Designing an antibody against TnpV

The target is the TnpV protein from Eubacteriales, or possibly one domain of it, and the binder is an antibody Fv with two chains, VH and VL.

Target sequence: MELKDTIDLMTSEDYKDRFKAEYYQTKIRYDKLHKMLVKNEAGVLDFTPTVPISKLMEQKRYMGEYLRMLEIRAAIENIDL

Starting design: VH: EVKLLESGPGLVQPSQTLSLTCTVSGFSLTGYDVSWVRQPPGKGLEWIAAIRYFGSKEYNSALKSRLSINRDTSKSQVFLKMNSLQTEDTAIYFCTRDLFSFDADYWGPGTMVTVSS VL: DIQMTQSPPSLSASLGDKVTITCQASQDVDIFFAWYQQKPGKAPRQLIRYGFKLVLGTPSRFSGSGSGRDFSFSISNVASEDIASYYCLQDDDGHTFGAGTKLEIK

Modelled complex:
Amino acid sequence: MELKDTIDLMTSEDYKDRFKAEYYQTKIRYDKLHKMLVKNEAGVLDFTPTVPISKLMEQKRYMGEYLRMLEIRAAIENIDL
Amino acid sequence: EVKLLESGPGLVQPSQTLSLTCTVSGFSLTGYDVSWVRQPPGKGLEWIAAIRYFGSKEYNSALKSRLSINRDTSKSQVFLKMNSLQTEDTAIYFCTRDLFSFDADYWGPGTMVTVSS
Amino acid sequence: DIQMTQSPPSLSASLGDKVTITCQASQDVDIFFAWYQQKPGKAPRQLIRYGFKLVLGTPSRFSGSGSGRDFSFSISNVASEDIASYYCLQDDDGHTFGAGTKLEIK
Repeated sequence: MELKDTIDLMTSEDYKDRFKAEYYQTKIRYDKLHKMLVKNEAGVLDFTPTVPISKLMEQKRYMGEYLRMLEIRAAIENIDL
Repeated sequence: EVKLLESGPGLVQPSQTLSLTCTVSGFSLTGYDVSWVRQPPGKGLEWIAAIRYFGSKEYNSALKSRLSINRDTSKSQVFLKMNSLQTEDTAIYFCTRDLFSFDADYWGPGTMVTVSS
Repeated sequence: DIQMTQSPPSLSASLGDKVTITCQASQDVDIFFAWYQQKPGKAPRQLIRYGFKLVLGTPSRFSGSGSGRDFSFSISNVASEDIASYYCLQDDDGHTFGAGTKLEIK
């Protein structure tokens, strides 16, 4: 799933679809950040990030925690992710 | 110290629903991803589902319509359900931690599920 | 979905041989790729991650190379304890194992 695939969900009249859009968009961005950090760990990242790696690791952790909270909310509101 | 243990029904009939439990110890489900992988007798490995440490659920696209993965983090348990069983679903079912290429992997011993009349 | 084409399906080797197994992905998976060993009656275990890096405890006679779509796995100086099935895995988009390669010692 790519960010462009979430546009219809993001603009839907159904709030559950808009909730799914936020979740998937955050997950897609999390996965991209995770993969960049994995390539850095492997020593094969082909650019030098401007932001320190330690801060990017913190950002990834916060994004993962946010996704977990969205999962909890989805379960309470009966939104099938 | 890290351990995973699968449990399940052993023998089930076609069209029934499979329910499997992976009980983990030595780590928190809120910190690590868990996957289910199956292996039909004499055949290769097939990844079937995962639940990420943050709760995202991922499914093998060919099986997705029949699968549901859930967890109870307070009981250290991951659950897999598979509807509409057929004989080709006969396999050893493994749960595994960190199937992704970032950390060391840990596997349960697997549990055999036979789908037969 | 990403397809993994693993070759060969089986190998027969003498002790001390070098053997090579290959996997080809249907699309670029970058370095998000691993090799697994499964001994008879046992759960699999990861031997190599990122396509090239030995996991702690993997003997140095094992090696991996490649990135993108084409990956290679080799065992130099094959030993009797290497009797197993070997699987590649891509984890770039979903998770796809190769069909496996059964190694036997003649």

The site is mostly helical. One stretch runs from Y23 to A42, followed by V44 in a loop, and another runs from M57 to E71. Its many charged residues surround less polar ones such as Y30, V38 and G64. Residues marked VH or VL belong to the binder, unmarked ones belong to the target, and numbering is sequential along each chain.

Nothing here is measured in a lab: the structures are computed, and each effect is judged by how a prediction model rates the interface. Every mutant is made from, and compared with, the best design so far, initially the starting design.

What happens when F is changed to Y at VH position 102, in CDR-H3?

Prediction: The replacement is predicted to be harmless, with no clear benefit, and the starting design stays. VH F102 lies against H34, V38 and E41, while the tyrosine keeps only E41. The unchanged outcome suggests that this ring's contacts with H34 and V38 contribute little.

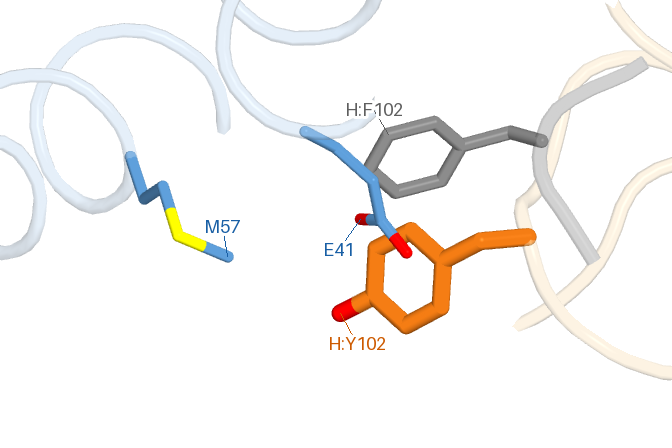
F to Y at VH 102 near target E41 and M57, with the old side chain gray, the new one orange and target residues blue. Throughout, dashed lines are the polar contacts of just the one model drawn; only those that persist from model to model count as bonds in the text.

How does a mutant fare with R to H at VH position 52, F to M at VH position 54 and I to F at VL position 31?

Prediction: Predicted affinity falls sharply, and the model cannot place the antibody reliably. Beforehand, VH R52 forms a salt bridge with D31, VH F54 nestles against Y30, G64, L67 and R68, and VL I31 touches K39 and V44. Histidine is shorter than arginine and usually neutral, and methionine lacks a ring, but any of the three replacements could be responsible.

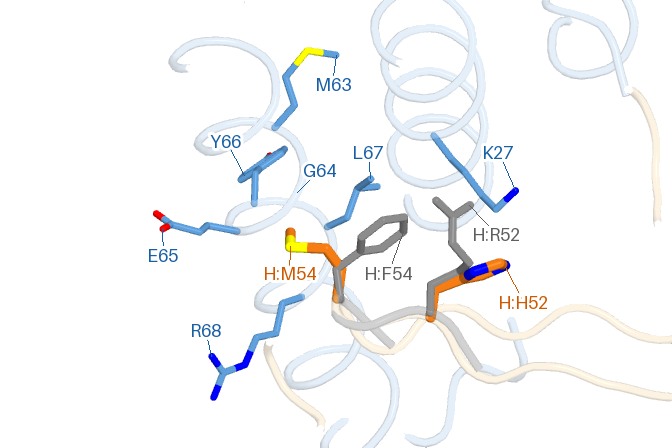
R to H at VH 52 and F to M at VH 54, with target K27, G64, L67 and R68.

What about F to Q alone at VH position 54, in CDR-H2?

Prediction: This is expected to reduce affinity greatly. Glutamine hydrogen-bonds to Y30 and still touches G64, but leaves L67 and R68. Elsewhere, VH R52 loses its salt bridge with D31, and VH K64 gains a hydrogen bond to the backbone of L81. Having no side chain, G64 leaves a flat patch on the helix, which an aromatic ring probably covers better than a flexible amide.

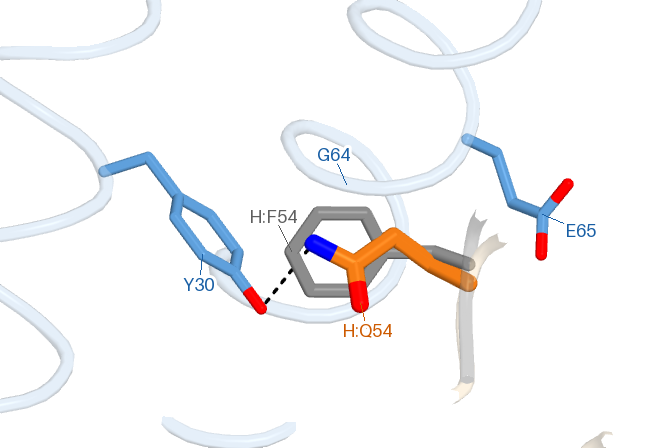
F to Q at VH 54, with target Y30, G64 and E65.

What follows from F to T at VH position 54 together with G to R at VH position 55?

Prediction: The pair is predicted to be harmful. Threonine sits against R61, G64 and E65, giving up Y30, L67 and R68. The arginine makes a backbone hydrogen bond to R68, where glycine merely grazed Y23 and E71. VH R52 again loses D31, and VH K57 comes near the like-charged R68 as VH R71 leaves it. Losing the ring, losing the glycine or both may be the cause.

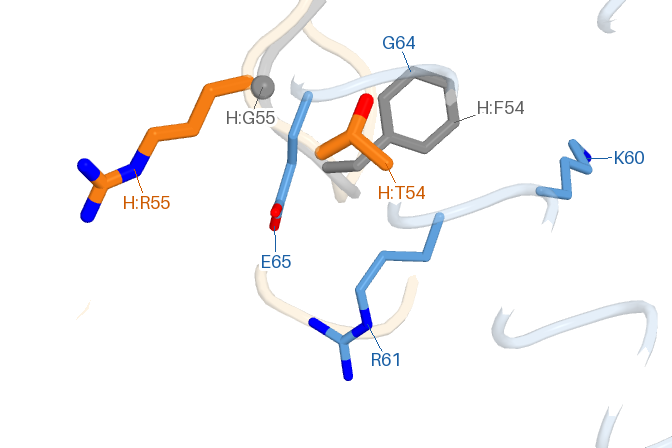
F to T at VH 54 and G to R at VH 55, with target K60, R61, G64 and E65.

What is the effect of three VH replacements, T to L at position 30, Y to L at position 53 and F to I at position 54?

Prediction: Predicted affinity drops steeply, with no dependable binding pose. In the starting design, VH T30 rests on R68, and VH Y53 hydrogen-bonds to Y30 while touching G64. The mutant swaps both neighboring CDR-H2 rings for branched aliphatic side chains. Hydrophobicity alone may be insufficient here, although the individual effects cannot be separated.

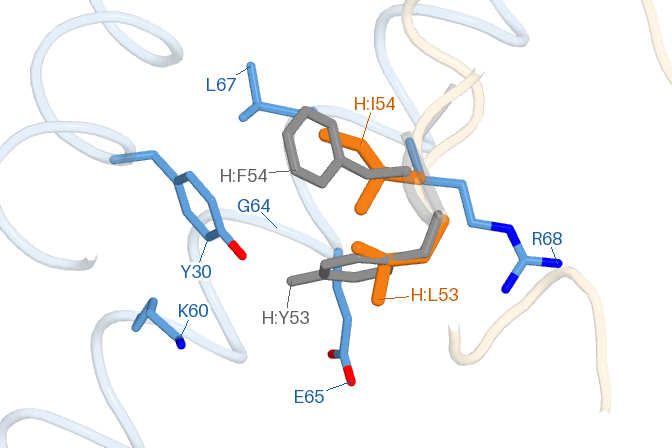
Y to L at VH 53 and F to I at VH 54, with target Y30, G64, L67 and R68.

How do Y to R at VH position 53 and F to L at VL position 32 affect the design?

Prediction: They are expected to reduce affinity severely, and the model settles on no trustworthy complex. VL F32, in CDR-L1, normally lies across K35, V38 and K39, where a ring can cover both the valine and the lysines' hydrocarbon stems. Leucine may cover them less well, while the new arginine could be repelled by the basic helix around G64.

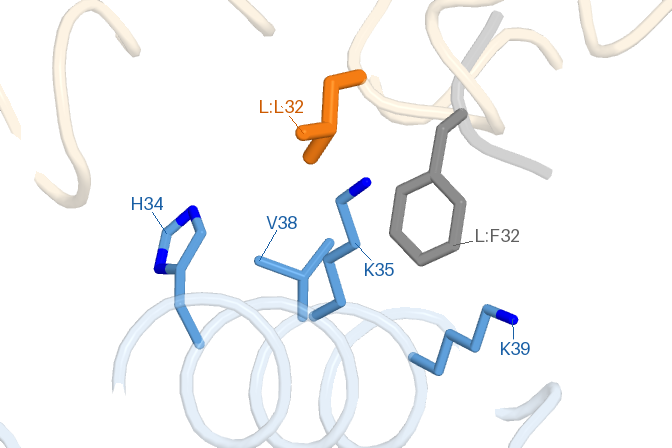
F to L at VL 32, with target H34, K35, V38 and K39.

What comes of Y to G at VH position 53 combined with D to Y at VL position 30?

Prediction: The combination is predicted to be very harmful, leaving the antibody's position uncertain. Glycine removes the side chain that meets Y30 and G64, and the new tyrosine cannot reproduce the salt bridge between VL D30 and K39. Losing that charge pair is a plausible cause, but neither replacement is tested alone.

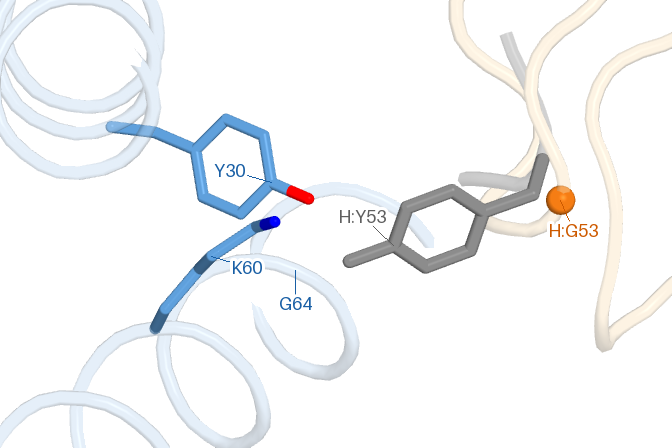
Y to G at VH 53, with target Y30, K60 and G64.

What happens with F to Y at VH position 54, A to P at VH position 104 and F to K at VL position 52?

Prediction: Predicted affinity rises, and this mutant becomes the best design so far. VH Y54 keeps a ring on Y30 and G64 and touches E65 instead of L67 and R68. Neither the proline nor the lysine makes a steady target contact, and of the residues they replace, only VL F52 brushes the target, at A42. VL Y50 gains contact with E41, while VH R52 loses D31, so that salt bridge appears dispensable here. Tyrosine may suit a flat patch with polar edges, but the credit belongs to the set.

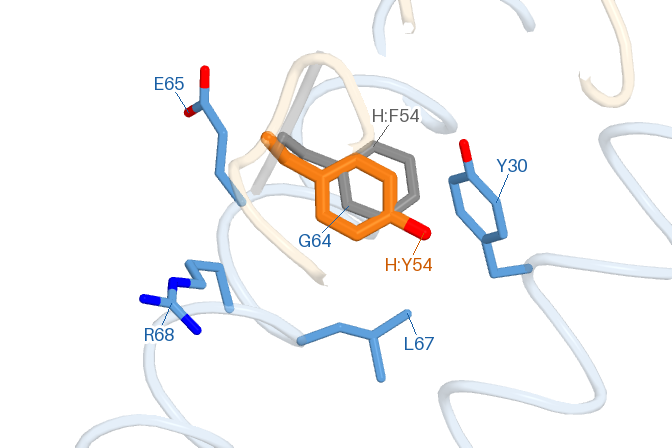
F to Y at VH 54, with target Y30, G64, E65, L67 and R68.

How does this design respond to T to P at VH position 30, S to F at VH position 56 and I to S at VL position 31?

Prediction: These are expected to reduce affinity markedly, and no reliable pose emerges. VH T30 has no steady contact by now, but VH S56 hydrogen-bonds to E71 and VL I31 rests on K39. Phenylalanine cannot make that side-chain bond, serine offers little hydrophobic surface, and proline may distort CDR-H1. Any of these could contribute.

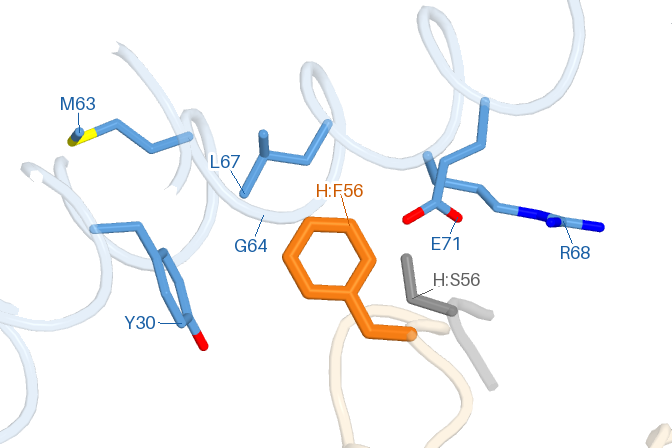
S to F at VH 56, with target Y30, L67, R68 and E71.

What is the result of G to E at VH position 55 with S to L at VH position 101?

Prediction: Predicted affinity falls a long way. Glutamate forms a salt bridge with R68, which glycine hardly touched, and leucine reaches V38, where serine had no steady contact. VH F100 also gains K60, although VL Y50 loses E41. The added contacts do not explain the decline; strain in one of the loops is a possibility.

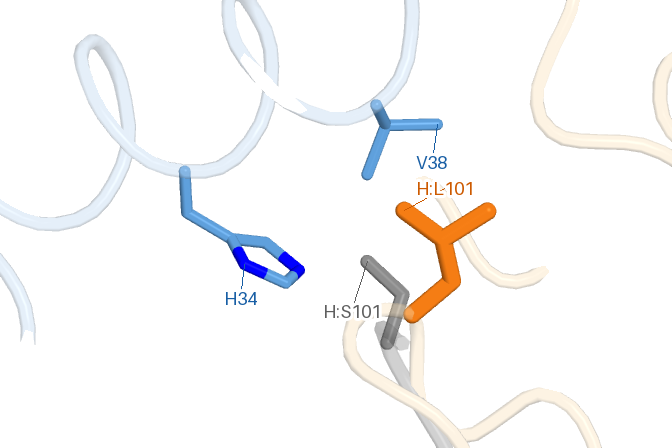
S to L at VH 101, with target H34 and V38.

What does V to I at VL position 29, in CDR-L1, do?

Prediction: It is expected to enhance affinity, and it is carried forward. Neither side chain touches the target steadily, and VH E58 loses its salt bridge with K27, so the contacts offer no explanation. The extra carbon may improve packing within the loop that presents VL D30, VL I31 and VL F32.

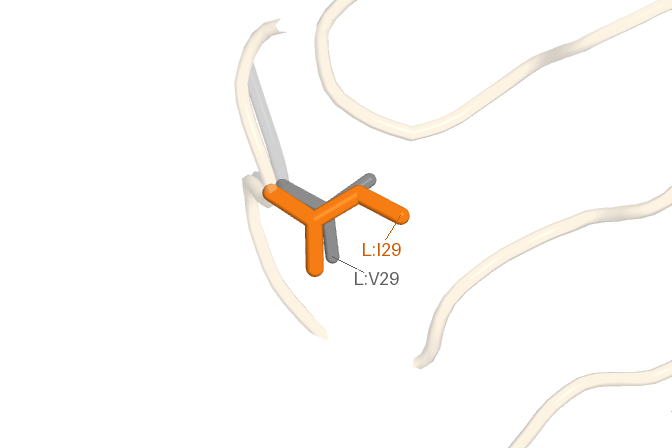
V to I at VL 29, with no target residue close enough to be drawn.

What about two VH replacements, Y to V at position 53 and F to G at position 102?

Prediction: The pair is predicted to be helpful and gives a new best design so far. Beforehand, VH Y53 touches R61 and hydrogen-bonds to the backbone of K60, while VH F102 lies on L37, V38, E41 and M57. Neither new residue contacts the target steadily, and the pose shifts. VH R52 now rests on Y30 and regains D31, despite approaching the like-charged K27. VH K57 moves away from R68, while VH S56 loses its bond to E71 and VL Y50 its packing on E41. Removing bulk may let the antibody settle better, with VH F100 occupying the patch that VH F102 held.

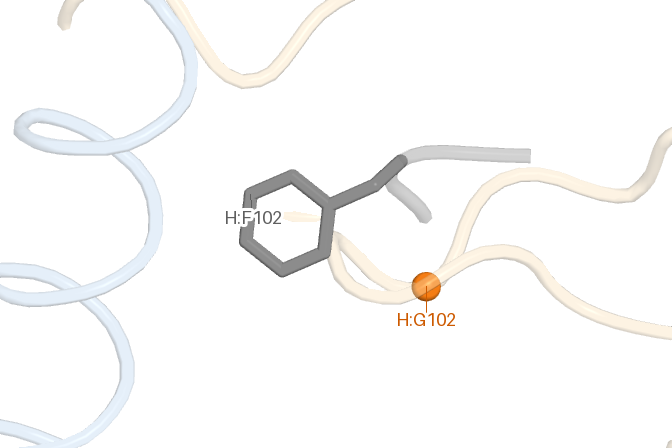
F to G at VH 102, with no target residue near enough to appear.

How does G to D alone at VH position 55 fare?

Prediction: Predicted affinity falls. Aspartate forms a salt bridge with R68, where glycine only skimmed R68 and E71, but VH R52 loses Y30 and D31, and VH Y54 loses K60. Mutants with arginine, glutamate or aspartate here all fare worse, which suggests that the CDR-H2 turn needs glycine's small size or backbone freedom more than a charge.

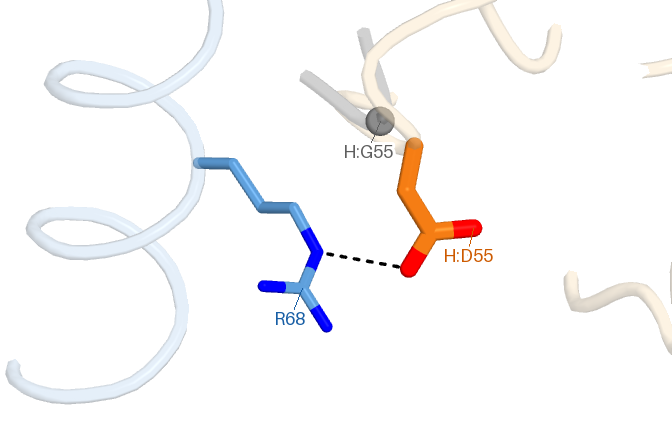
G to D at VH 55, with target R68.

What follows from K to R at VH position 57, R to F at VL position 49 and D to L at VL position 92?

Prediction: This mutant is expected to reduce affinity. VH R57 keeps the backbone hydrogen bond to E71 and adds a salt bridge. VL F49 makes no steady contact, where arginine lightly touched E41. VL L92, in CDR-L3, only leans on K35, giving up aspartate's salt bridge and backbone hydrogen bond, and VH S101 leaves V38. The lost pairing with K35 may outweigh the gain at E71, though it is not isolated.

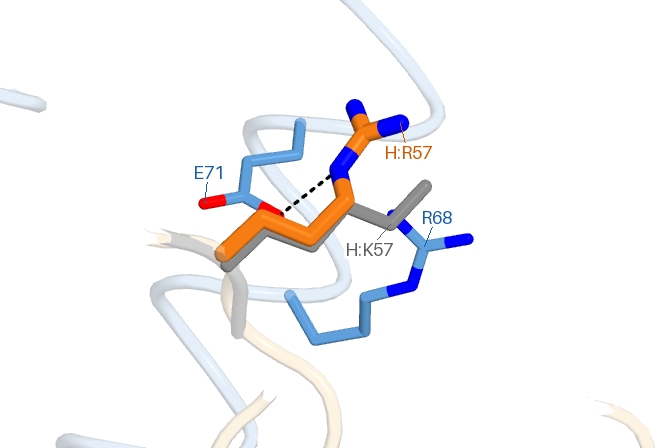
K to R at VH 57, with target R68 and E71.

What is the effect of Y to F at VH position 54, F to M at VH position 100 and F to M at VL position 32?

Prediction: The trio is predicted to be strongly harmful. VH F54 keeps R61, G64 and E65 and gains Y30, but loses K60 and the backbone hydrogen bond to R68. VH M100 retains L37, V38, E41 and M57 but loses H34, including a backbone hydrogen bond, and VL M32 lets go of K39. VH R52 also leaves Y30 and D31. New bonds from VH S56 to E71 and VL R49 to E41 do not compensate. Flexible methionines may fit these surfaces less well than rings, though the missing hydroxyl could also matter.

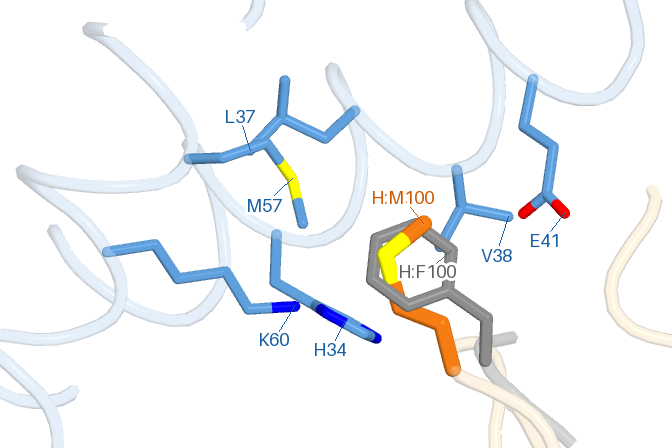
F to M at VH 100, with target H34, L37, V38, E41, M57 and K60.

What happens when I is changed to Y at VL position 31?

Prediction: The replacement is predicted to be harmful. Isoleucine touches both K39 and V44, whereas tyrosine keeps only V44, and VL Y50 loses V38. Mutants carrying phenylalanine or serine here also fare poorly, albeit with other replacements, so a medium-sized aliphatic side chain seems the better fit.

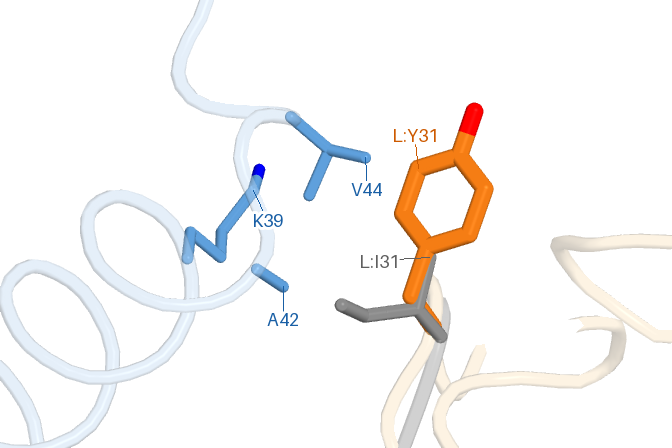
I to Y at VL 31, with target K39, A42 and V44.

The best design overall carries Y to V at position 53, F to Y at position 54, F to G at position 102 and A to P at position 104 in VH, plus V to I at position 29 and F to K at position 52 in VL. Its modelled interface is confident, and its predicted affinity is far above that of the starting design.

Final design: VH: EVKLLESGPGLVQPSQTLSLTCTVSGFSLTGYDVSWVRQPPGKGLEWIAAIRVYGSKEYNSALKSRLSINRDTSKSQVFLKMNSLQTEDTAIYFCTRDLFSGDPDYWGPGTMVTVSS VL: DIQMTQSPPSLSASLGDKVTITCQASQDIDIFFAWYQQKPGKAPRQLIRYGKKLVLGTPSRFSGSGSGRDFSFSISNVASEDIASYYCLQDDDGHTFGAGTKLEIK

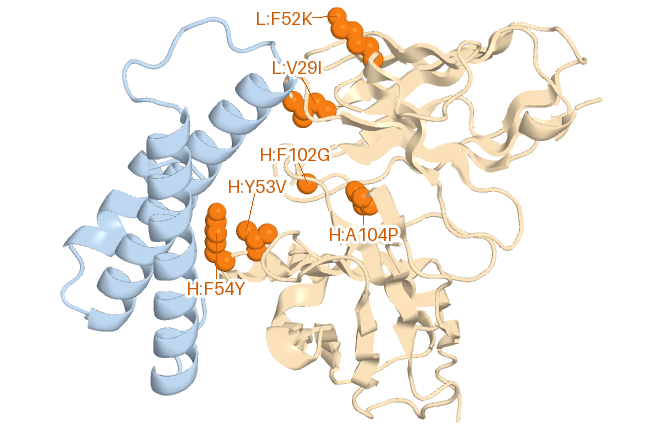
The whole final complex, with the target pale blue, the binder pale orange and side chains that differ from the start as orange spheres.

For this target, the predictions favor aromatic rings on three surfaces: VH Y54 over G64 and its neighbors, VH F100 against H34, L37, V38, E41 and M57, and VL F32 across K35, V38 and K39. The evidence is most direct at VH 54. Nearby, they favor aliphatic VL I31 against K39 and V44, and VL Y50 meeting V38, E41 and A42.

The favored design also pairs VL D30 with K39, VL D92 with K35, VH R52 with D31 and VH E58 with K27, though the last two pairs can lapse in an improved mutant. Away from direct contact, the predictions prefer isoleucine at VL 29 and, as a pair, small residues at VH 53 and VH 102. They argue against a small or polar nonaromatic residue at VH 54, a ring at VL 31, and giving up the glycine at VH 55, even for a new salt bridge.